Tuning a minibinder against a bacterial DUF3703 protein

The target, a bacterial DUF3703 domain-containing protein: MYLSGEYIWEQGMIKDRRQKFQDEISAYREARSSAIGAGRENGSNNGSKNDNIALAWLHLERAHILGQAYFFEHLHVHWLMLCFAVSLWDFREIGGQVFRLILAPLGNITGRLPMGNNGRSHVSAFAPMEIPDDLRFD

The starting 65-residue minibinder: SKYIKFLIKFAKYAIKYYKYMAKYYKDKADKYGDQDDKNNAIDYRTDVINREIDVEELEEILKAL

Backbone model:
Amino acid sequence: MYLSGEYIWEQGMIKDRRQKFQDEISAYREARSSAIGAGRENGSNNGSKNDNIALAWLHLERAHILGQAYFFEHLHVHWLMLCFAVSLWDFREIGGQVFRLILAPLGNITGRLPMGNNGRSHVSAFAPMEIPDDLRFD
Amino acid sequence: SKYIKFLIKFAKYAIKYYKYMAKYYKDKADKYGDQDDKNNAIDYRTDVINREIDVEELEEILKAL
Repeated sequence: MYLSGEYIWEQGMIKDRRQKFQDEISAYREARSSAIGAGRENGSNNGSKNDNIALAWLHLERAHILGQAYFFEHLHVHWLMLCFAVSLWDFREIGGQVFRLILAPLGNITGRLPMGNNGRSHVSAFAPMEIPDDLRFD
Repeated sequence: SKYIKFLIKFAKYAIKYYKYMAKYYKDKADKYGDQDDKNNAIDYRTDVINREIDVEELEEILKAL
């Protein structure tokens, strides 16, 4: 059975977004692990811990952009955001992520999914945002 | 429906909390001049604005049902 170049190319494109989503989740886990390690082993360097916390949030935000149109990926990202917010005792973000977890099914069912929304509590759940160029998969 | 009404109620409680905290940090910053308190006040005001937008959108969805 012979597969055409068009079929192989399209299979690569479909997997590129899903793979990028998984890569962002993995990068989040690495940044979170580094933030925990830096805070525990180096009590004098809060700047390094804060840099890794910011990096962890960046990867979750990118994962949300990639996954919000996909029901299970959308919920998975908000769950991770909630868990991360709890680990940081960030009550503003915890409350926002609980709200977003409950809201997310409505968004996927009604199609009210604002393009480029990063999923953070300090952004409206309905606000469109600019999509980074490396996250465009069309 | 009860689902959308619950979301609106949740957001309205969050707005009350954010308004209280924004005032608290603003008053504290005005009294002591601490930049962290100024930044917290701004952050909570931003949270108020964004939850108000969410309530407005949810109310529009509810009216369409």

The site has a helical part, where the target's Arg92 lies alongside hydrophobic Val98, Phe99, Ile102, Leu103 and Leu106, and a loop part, comprising Arg112 and Ser121 through Phe126. The binder's first helix covers the hydrophobic patch, while its second runs from Arg92 along the loop. All structures and binding effects here are computed, not measured. Each mutant is compared with the parent, the best design so far.

1. With E57V and L58Y in place, predicted binding is much weaker than the parent's. The binder's Glu57 and Leu58 both rest on the target's Phe126, and Glu57 forms a salt bridge with Arg112. Valine cannot pair with that charge, and tyrosine may crowd the ring. No reliable complex emerges.

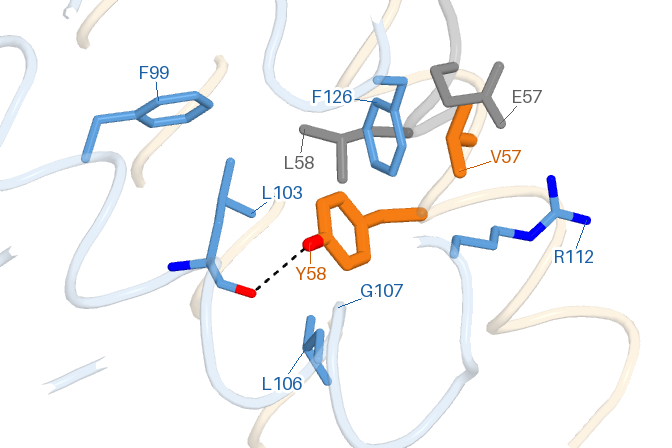
E57V and L58Y near the target's Arg112 and Phe126, with old side chains gray, new ones orange and target residues blue. In every panel, a dashed line is a polar contact in that particular model; some don't hold up in repeat predictions, and the text doesn't count them.

2. Provided R51V and D54F are present, the binder's hold is expected to loosen sharply. The parent's Arg51 hydrogen-bonds to the target backbone at Ser121 and Val123, while Asp54 bonds to Ser124 and the Ala125 backbone. Neither greasy replacement can do this, which may explain why the mutant finds no convincing pose.

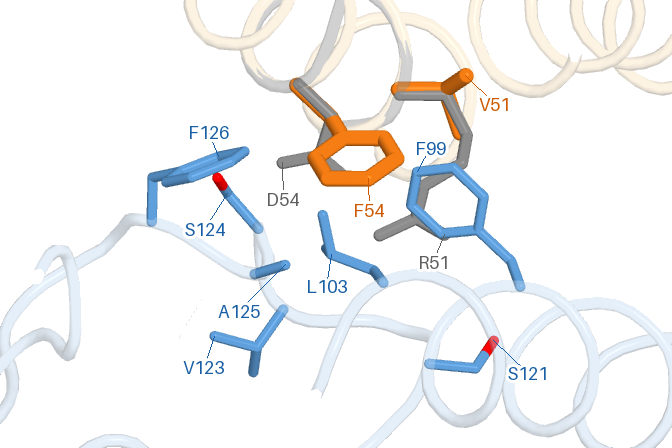
R51V and D54F, overlaid on the parent's pose beside the target's Ser121 and Val123 through Phe126.

3. When introduced together, A11V and N50R severely impair modelled binding. The binder's Ala11 sits against the target's Phe99, and Asn50 hydrogen-bonds to the His122 backbone. Both replacements are bulkier and may not fit, though the placement is too uncertain to tell.

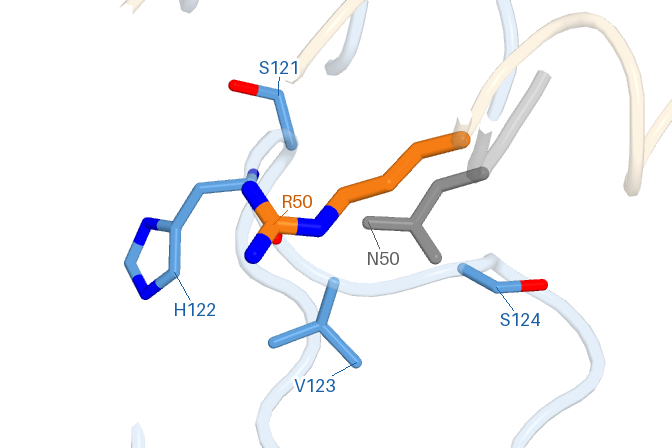
N50R beside the target's Ser121 through Ser124.

4. With D54V and E57M, computed binding is far weaker. The binder gives up both Asp54's hydrogen bonds to the target loop and Glu57's salt bridge to Arg112. Extra hydrophobic surface apparently cannot compensate, and no dependable pose remains.

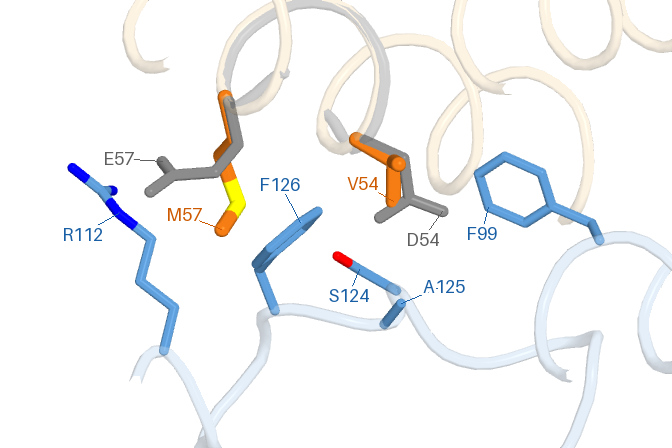
D54V and E57M, overlaid on the parent's pose near the target's Arg112, Ser124 and Phe126.

5. Given N50D and E57M, the predicted hold loosens. The binder's Asp50 still touches the target's Val123 and Ser124 but loses the bond to the His122 backbone, plausibly because aspartate lacks asparagine's donor group. Met57 keeps the Phe126 contact without the salt bridge. Since E57M appears in both, the previous mutant's steeper fall points toward D54V.

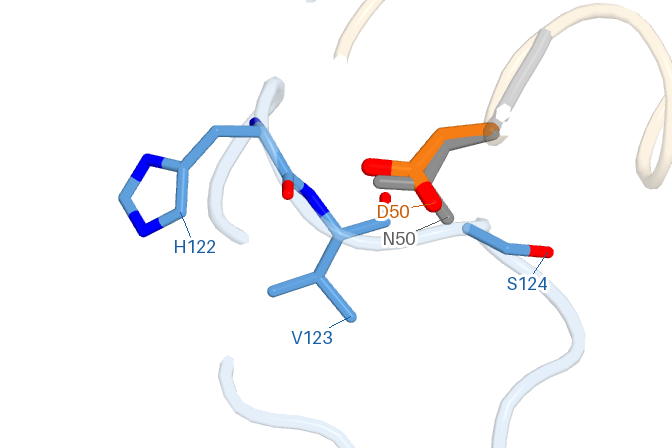
N50D beside the target's His122, Val123 and Ser124.

6. Introducing R51L and D54S greatly impairs predicted binding. Leucine cannot reproduce the binder's Arg51 bonds to the target loop. Serine is polar, but may be too short to stand in for Asp54. The model cannot place this mutant with confidence.

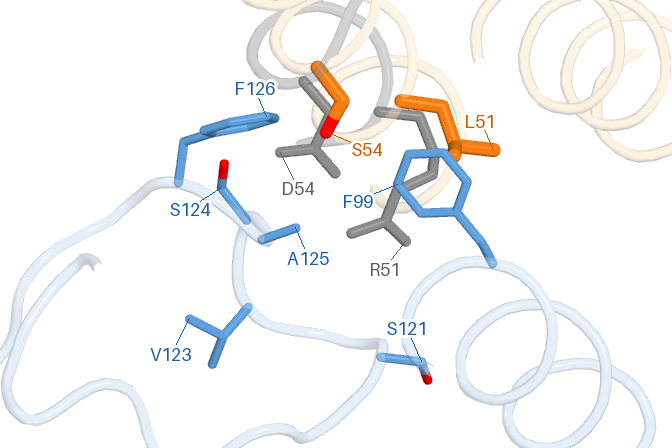
R51L and D54S near the target's Ser121, Val123, Ser124 and Ala125.

7. With F10Y and E56K in place, modelled binding is stronger. The binder's Tyr10 keeps phenylalanine's packing on the target's Val98 and Phe99, and its hydroxyl adds a hydrogen bond to the Gly95 backbone. That is a plausible source of the gain, although Lys56 may help indirectly; position 56 has no stable target contact before or after. Both mutations carry forward.

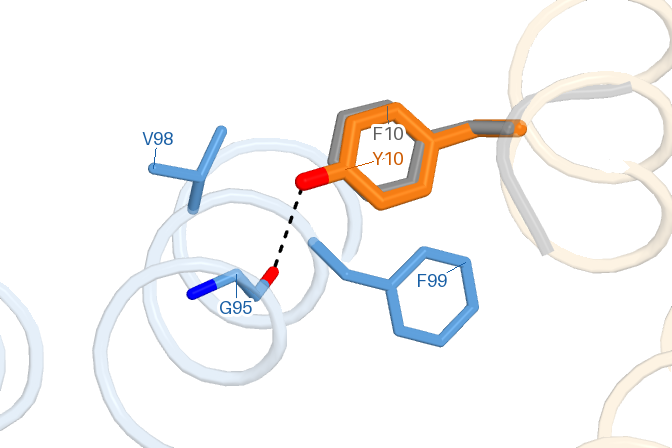
F10Y beside the target's Gly95, Val98 and Phe99.

8. Once L7D and R51E are present, the hold is expected to slacken drastically. The parent's Leu7 nestles among the target's Phe99, Ile102 and Leu103, a costly place to bury a charge. Glutamate also cannot donate hydrogen bonds as Arg51 does. No credible complex forms.

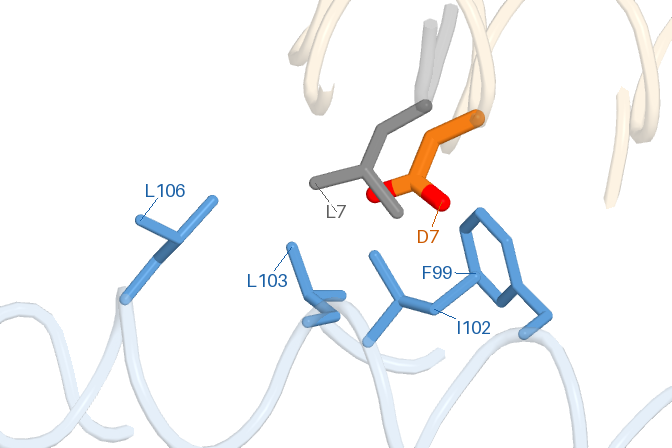
L7D among the target's Phe99, Ile102, Leu103 and Leu106.

9. Together, D54G and E57D badly impair computed binding. Glycine removes the binder's Asp54 side chain and may destabilize the helix. Asp57 keeps its charge but has less reach toward the target's Arg112 and Phe126. The pose is left unresolved.

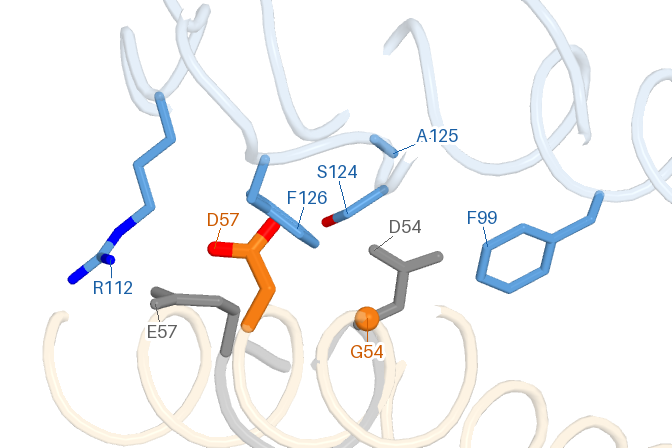
D54G and E57D, overlaid on the parent's pose near the target's Arg112, Ser124 and Phe126.

10. With D47K and D54H, predicted binding is much weaker. The binder's Asp47 forms a salt bridge with the target's Arg92, which lysine would probably repel. Histidine can hydrogen-bond, but differs from Asp54 in shape and charge. No trustworthy pose results.

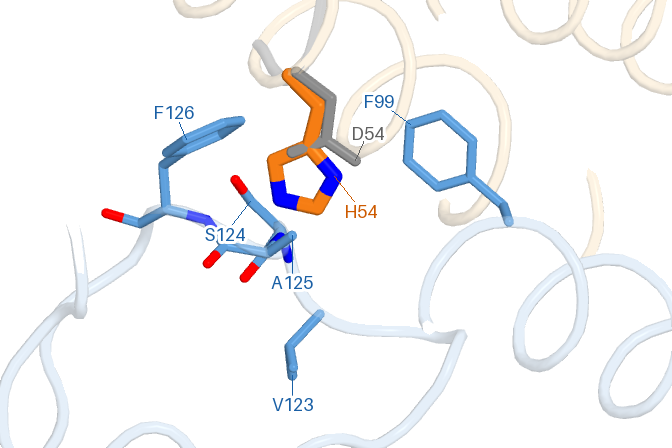
D54H, overlaid on the parent's pose beside the target's Phe99, Ser124 and Ala125.

11. Provided Y44Q and D54Y are present, the modelled hold loosens greatly. Glutamine removes the ring that the binder's Tyr44 lays against the target's Arg92, and tyrosine is probably too large for Asp54's spot between Phe99 and the loop. This mutant has no settled placement.

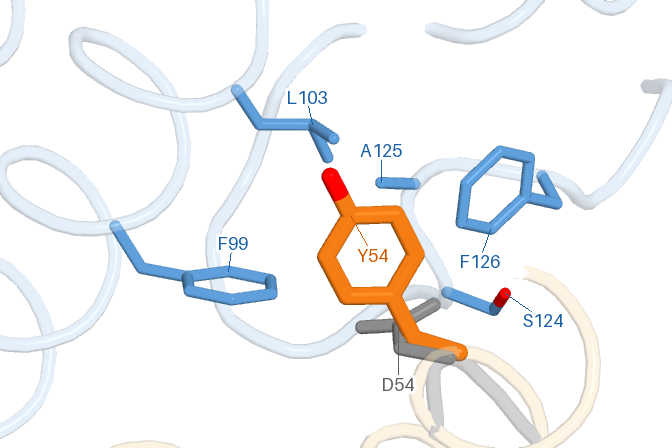
D54Y, overlaid on the parent's pose near the target's Phe99, Ser124 and Phe126.

12. When introduced, K2P and Y3I improve predicted binding. The contacts don't explain why. The binder's Ile3 touches only the target's Leu106, giving up tyrosine's backbone hydrogen bonds and Ile102 packing, while Ile4 loses Leu106 and Ala11 loses Phe99. Pro2, like the lysine it replaces, makes no lasting contact, though proline often suits the start of a helix. This mutant becomes the parent.

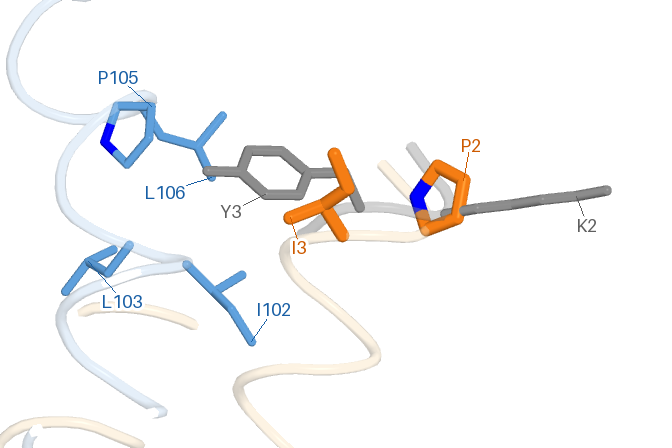
K2P and Y3I near the target's Ile102, Pro105 and Leu106.

13. With I3Y and L7Q in place, computed binding is stronger. The binder's restored Tyr3 hydrogen-bonds to the target's Ile102 backbone and packs on Leu106. Gln7 keeps leucine's neighbors and bonds to the Phe99 backbone, which may offset the cost of burying an amide. Elsewhere, Ala11 regains Phe99 and Tyr18 bonds to the backbone of Arg92 and Gly96, while Tyr10's packing on Gly95 and Asp43's salt bridge to Arg92 disappear. Both mutations are kept.

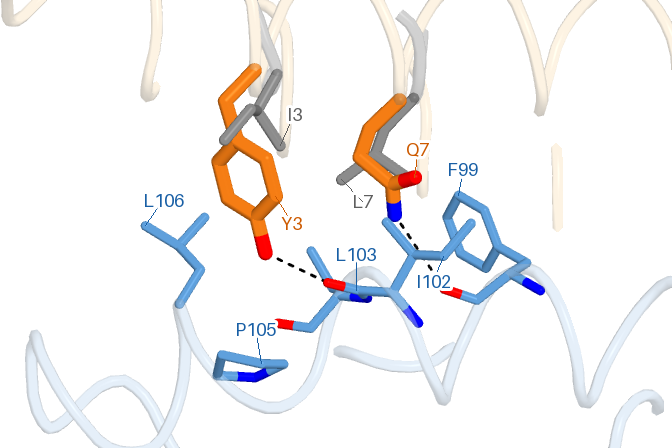
I3Y and L7Q near the target's Phe99, Ile102, Leu103 and Leu106.

14. Given Y3F and A11W, the hold is predicted to loosen severely, with no reliable pose. Phenylalanine lacks the hydroxyl that the binder's Tyr3 offers the target's Ile102. But isoleucine was tolerated there, so suspicion falls more on tryptophan crowding Phe99.

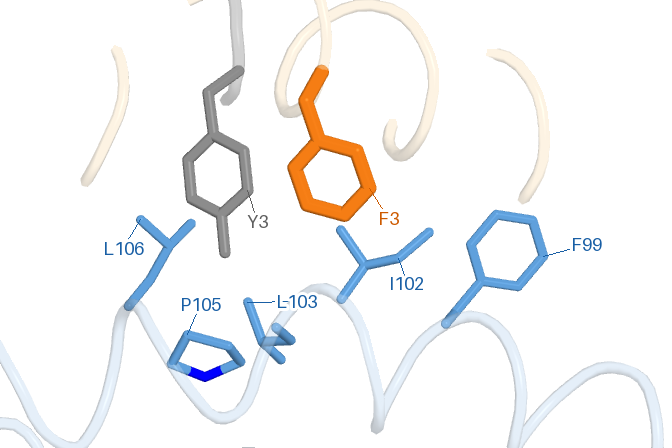
Y3F near the target's Ile102, Pro105 and Leu106.

15. Adding Y44S and I61T strongly impairs modelled binding. The binder's Tyr44 covers the target's Arg92, and Ile61 lies against Arg112 and Phe126. Smaller, polar side chains probably strip packing from both ends of the second helix's contact surface, and the pose becomes uncertain.

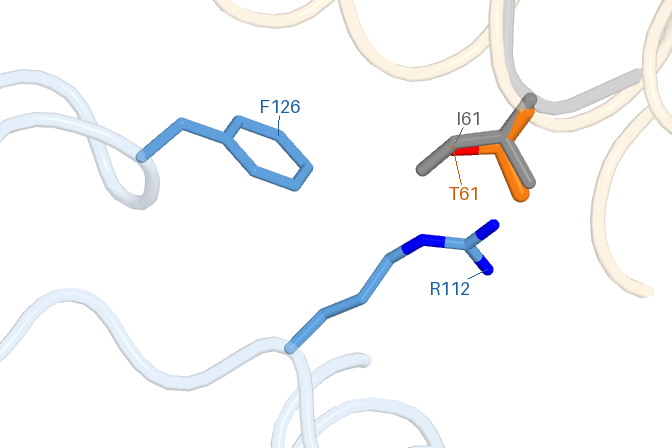
I61T, overlaid on the parent's pose beside the target's Arg112 and Phe126.

16. With Q7M and I61T, predicted binding is far weaker. The binder's Met7 retains glutamine's packing but not its bond to the target's Phe99 backbone. Thr61 trades packing on Arg112 and Phe126 for a hydrogen bond to Arg112. Tyr18's backbone bonds and Asp43's packing on Arg92 also go. Salt bridges return from Asp43 to Arg92 and from Glu57 to Arg112, yet evidently do not make up the loss.

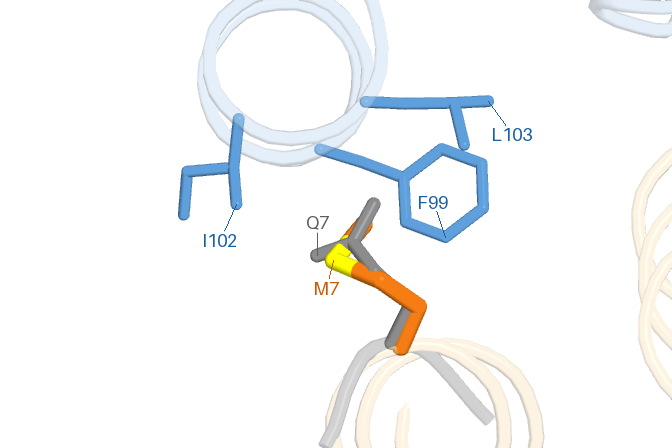
Q7M among the target's Phe99, Ile102 and Leu103.

17. Once A11K and D43S are present, the computed hold weakens drastically. Lysine puts a long, charged chain where the binder's Ala11 meets the target's Phe99, and serine removes the acidic side chain beside Arg92. Either could be why no convincing complex appears.

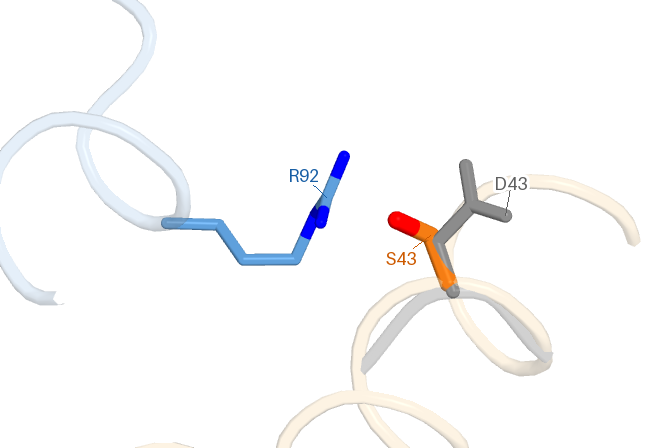
D43S, overlaid on the parent's pose beside the target's Arg92.

The best design is mutant 13, which differs from the start by K2P, L7Q, F10Y and E56K. Its modelled interface is confident, and its predicted binding is far stronger than the starting design's.

Its sequence: SPYIKFQIKYAKYAIKYYKYMAKYYKDKADKYGDQDDKNNAIDYRTDVINREIDVKELEEILKAL

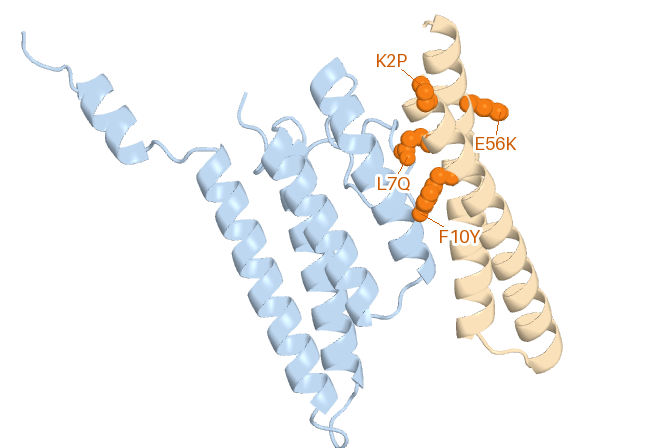
The final complex, with the target pale blue, the binder pale orange and side chains that differ from the start as orange spheres.

So what does this target want? On the binder's first helix, the predictions favor side chains that pack against the hydrophobic patch while hydrogen-bonding to the target backbone: Tyr3 to Ile102, Gln7 to Phe99 and Tyr10 to Gly95, with Tyr18 reaching Arg92 and Gly96. Position 3 has some latitude, while position 11 seems best kept small.

On the second helix, they favor keeping Asn50, Arg51 and Asp54 as polar partners for the target loop. Asp43, Tyr44 and Asp47 surround the target's Arg92, and Glu57, Leu58 and Ile61 pack around Phe126.

The predictions argue against replacing Asp54 or Arg51, enlarging Ala11, shrinking Tyr44 or Ile61, burying a charge at position 7, or facing Arg92 with a positive residue. Because the mutations came in pairs, each of these single-position preferences remains an inference.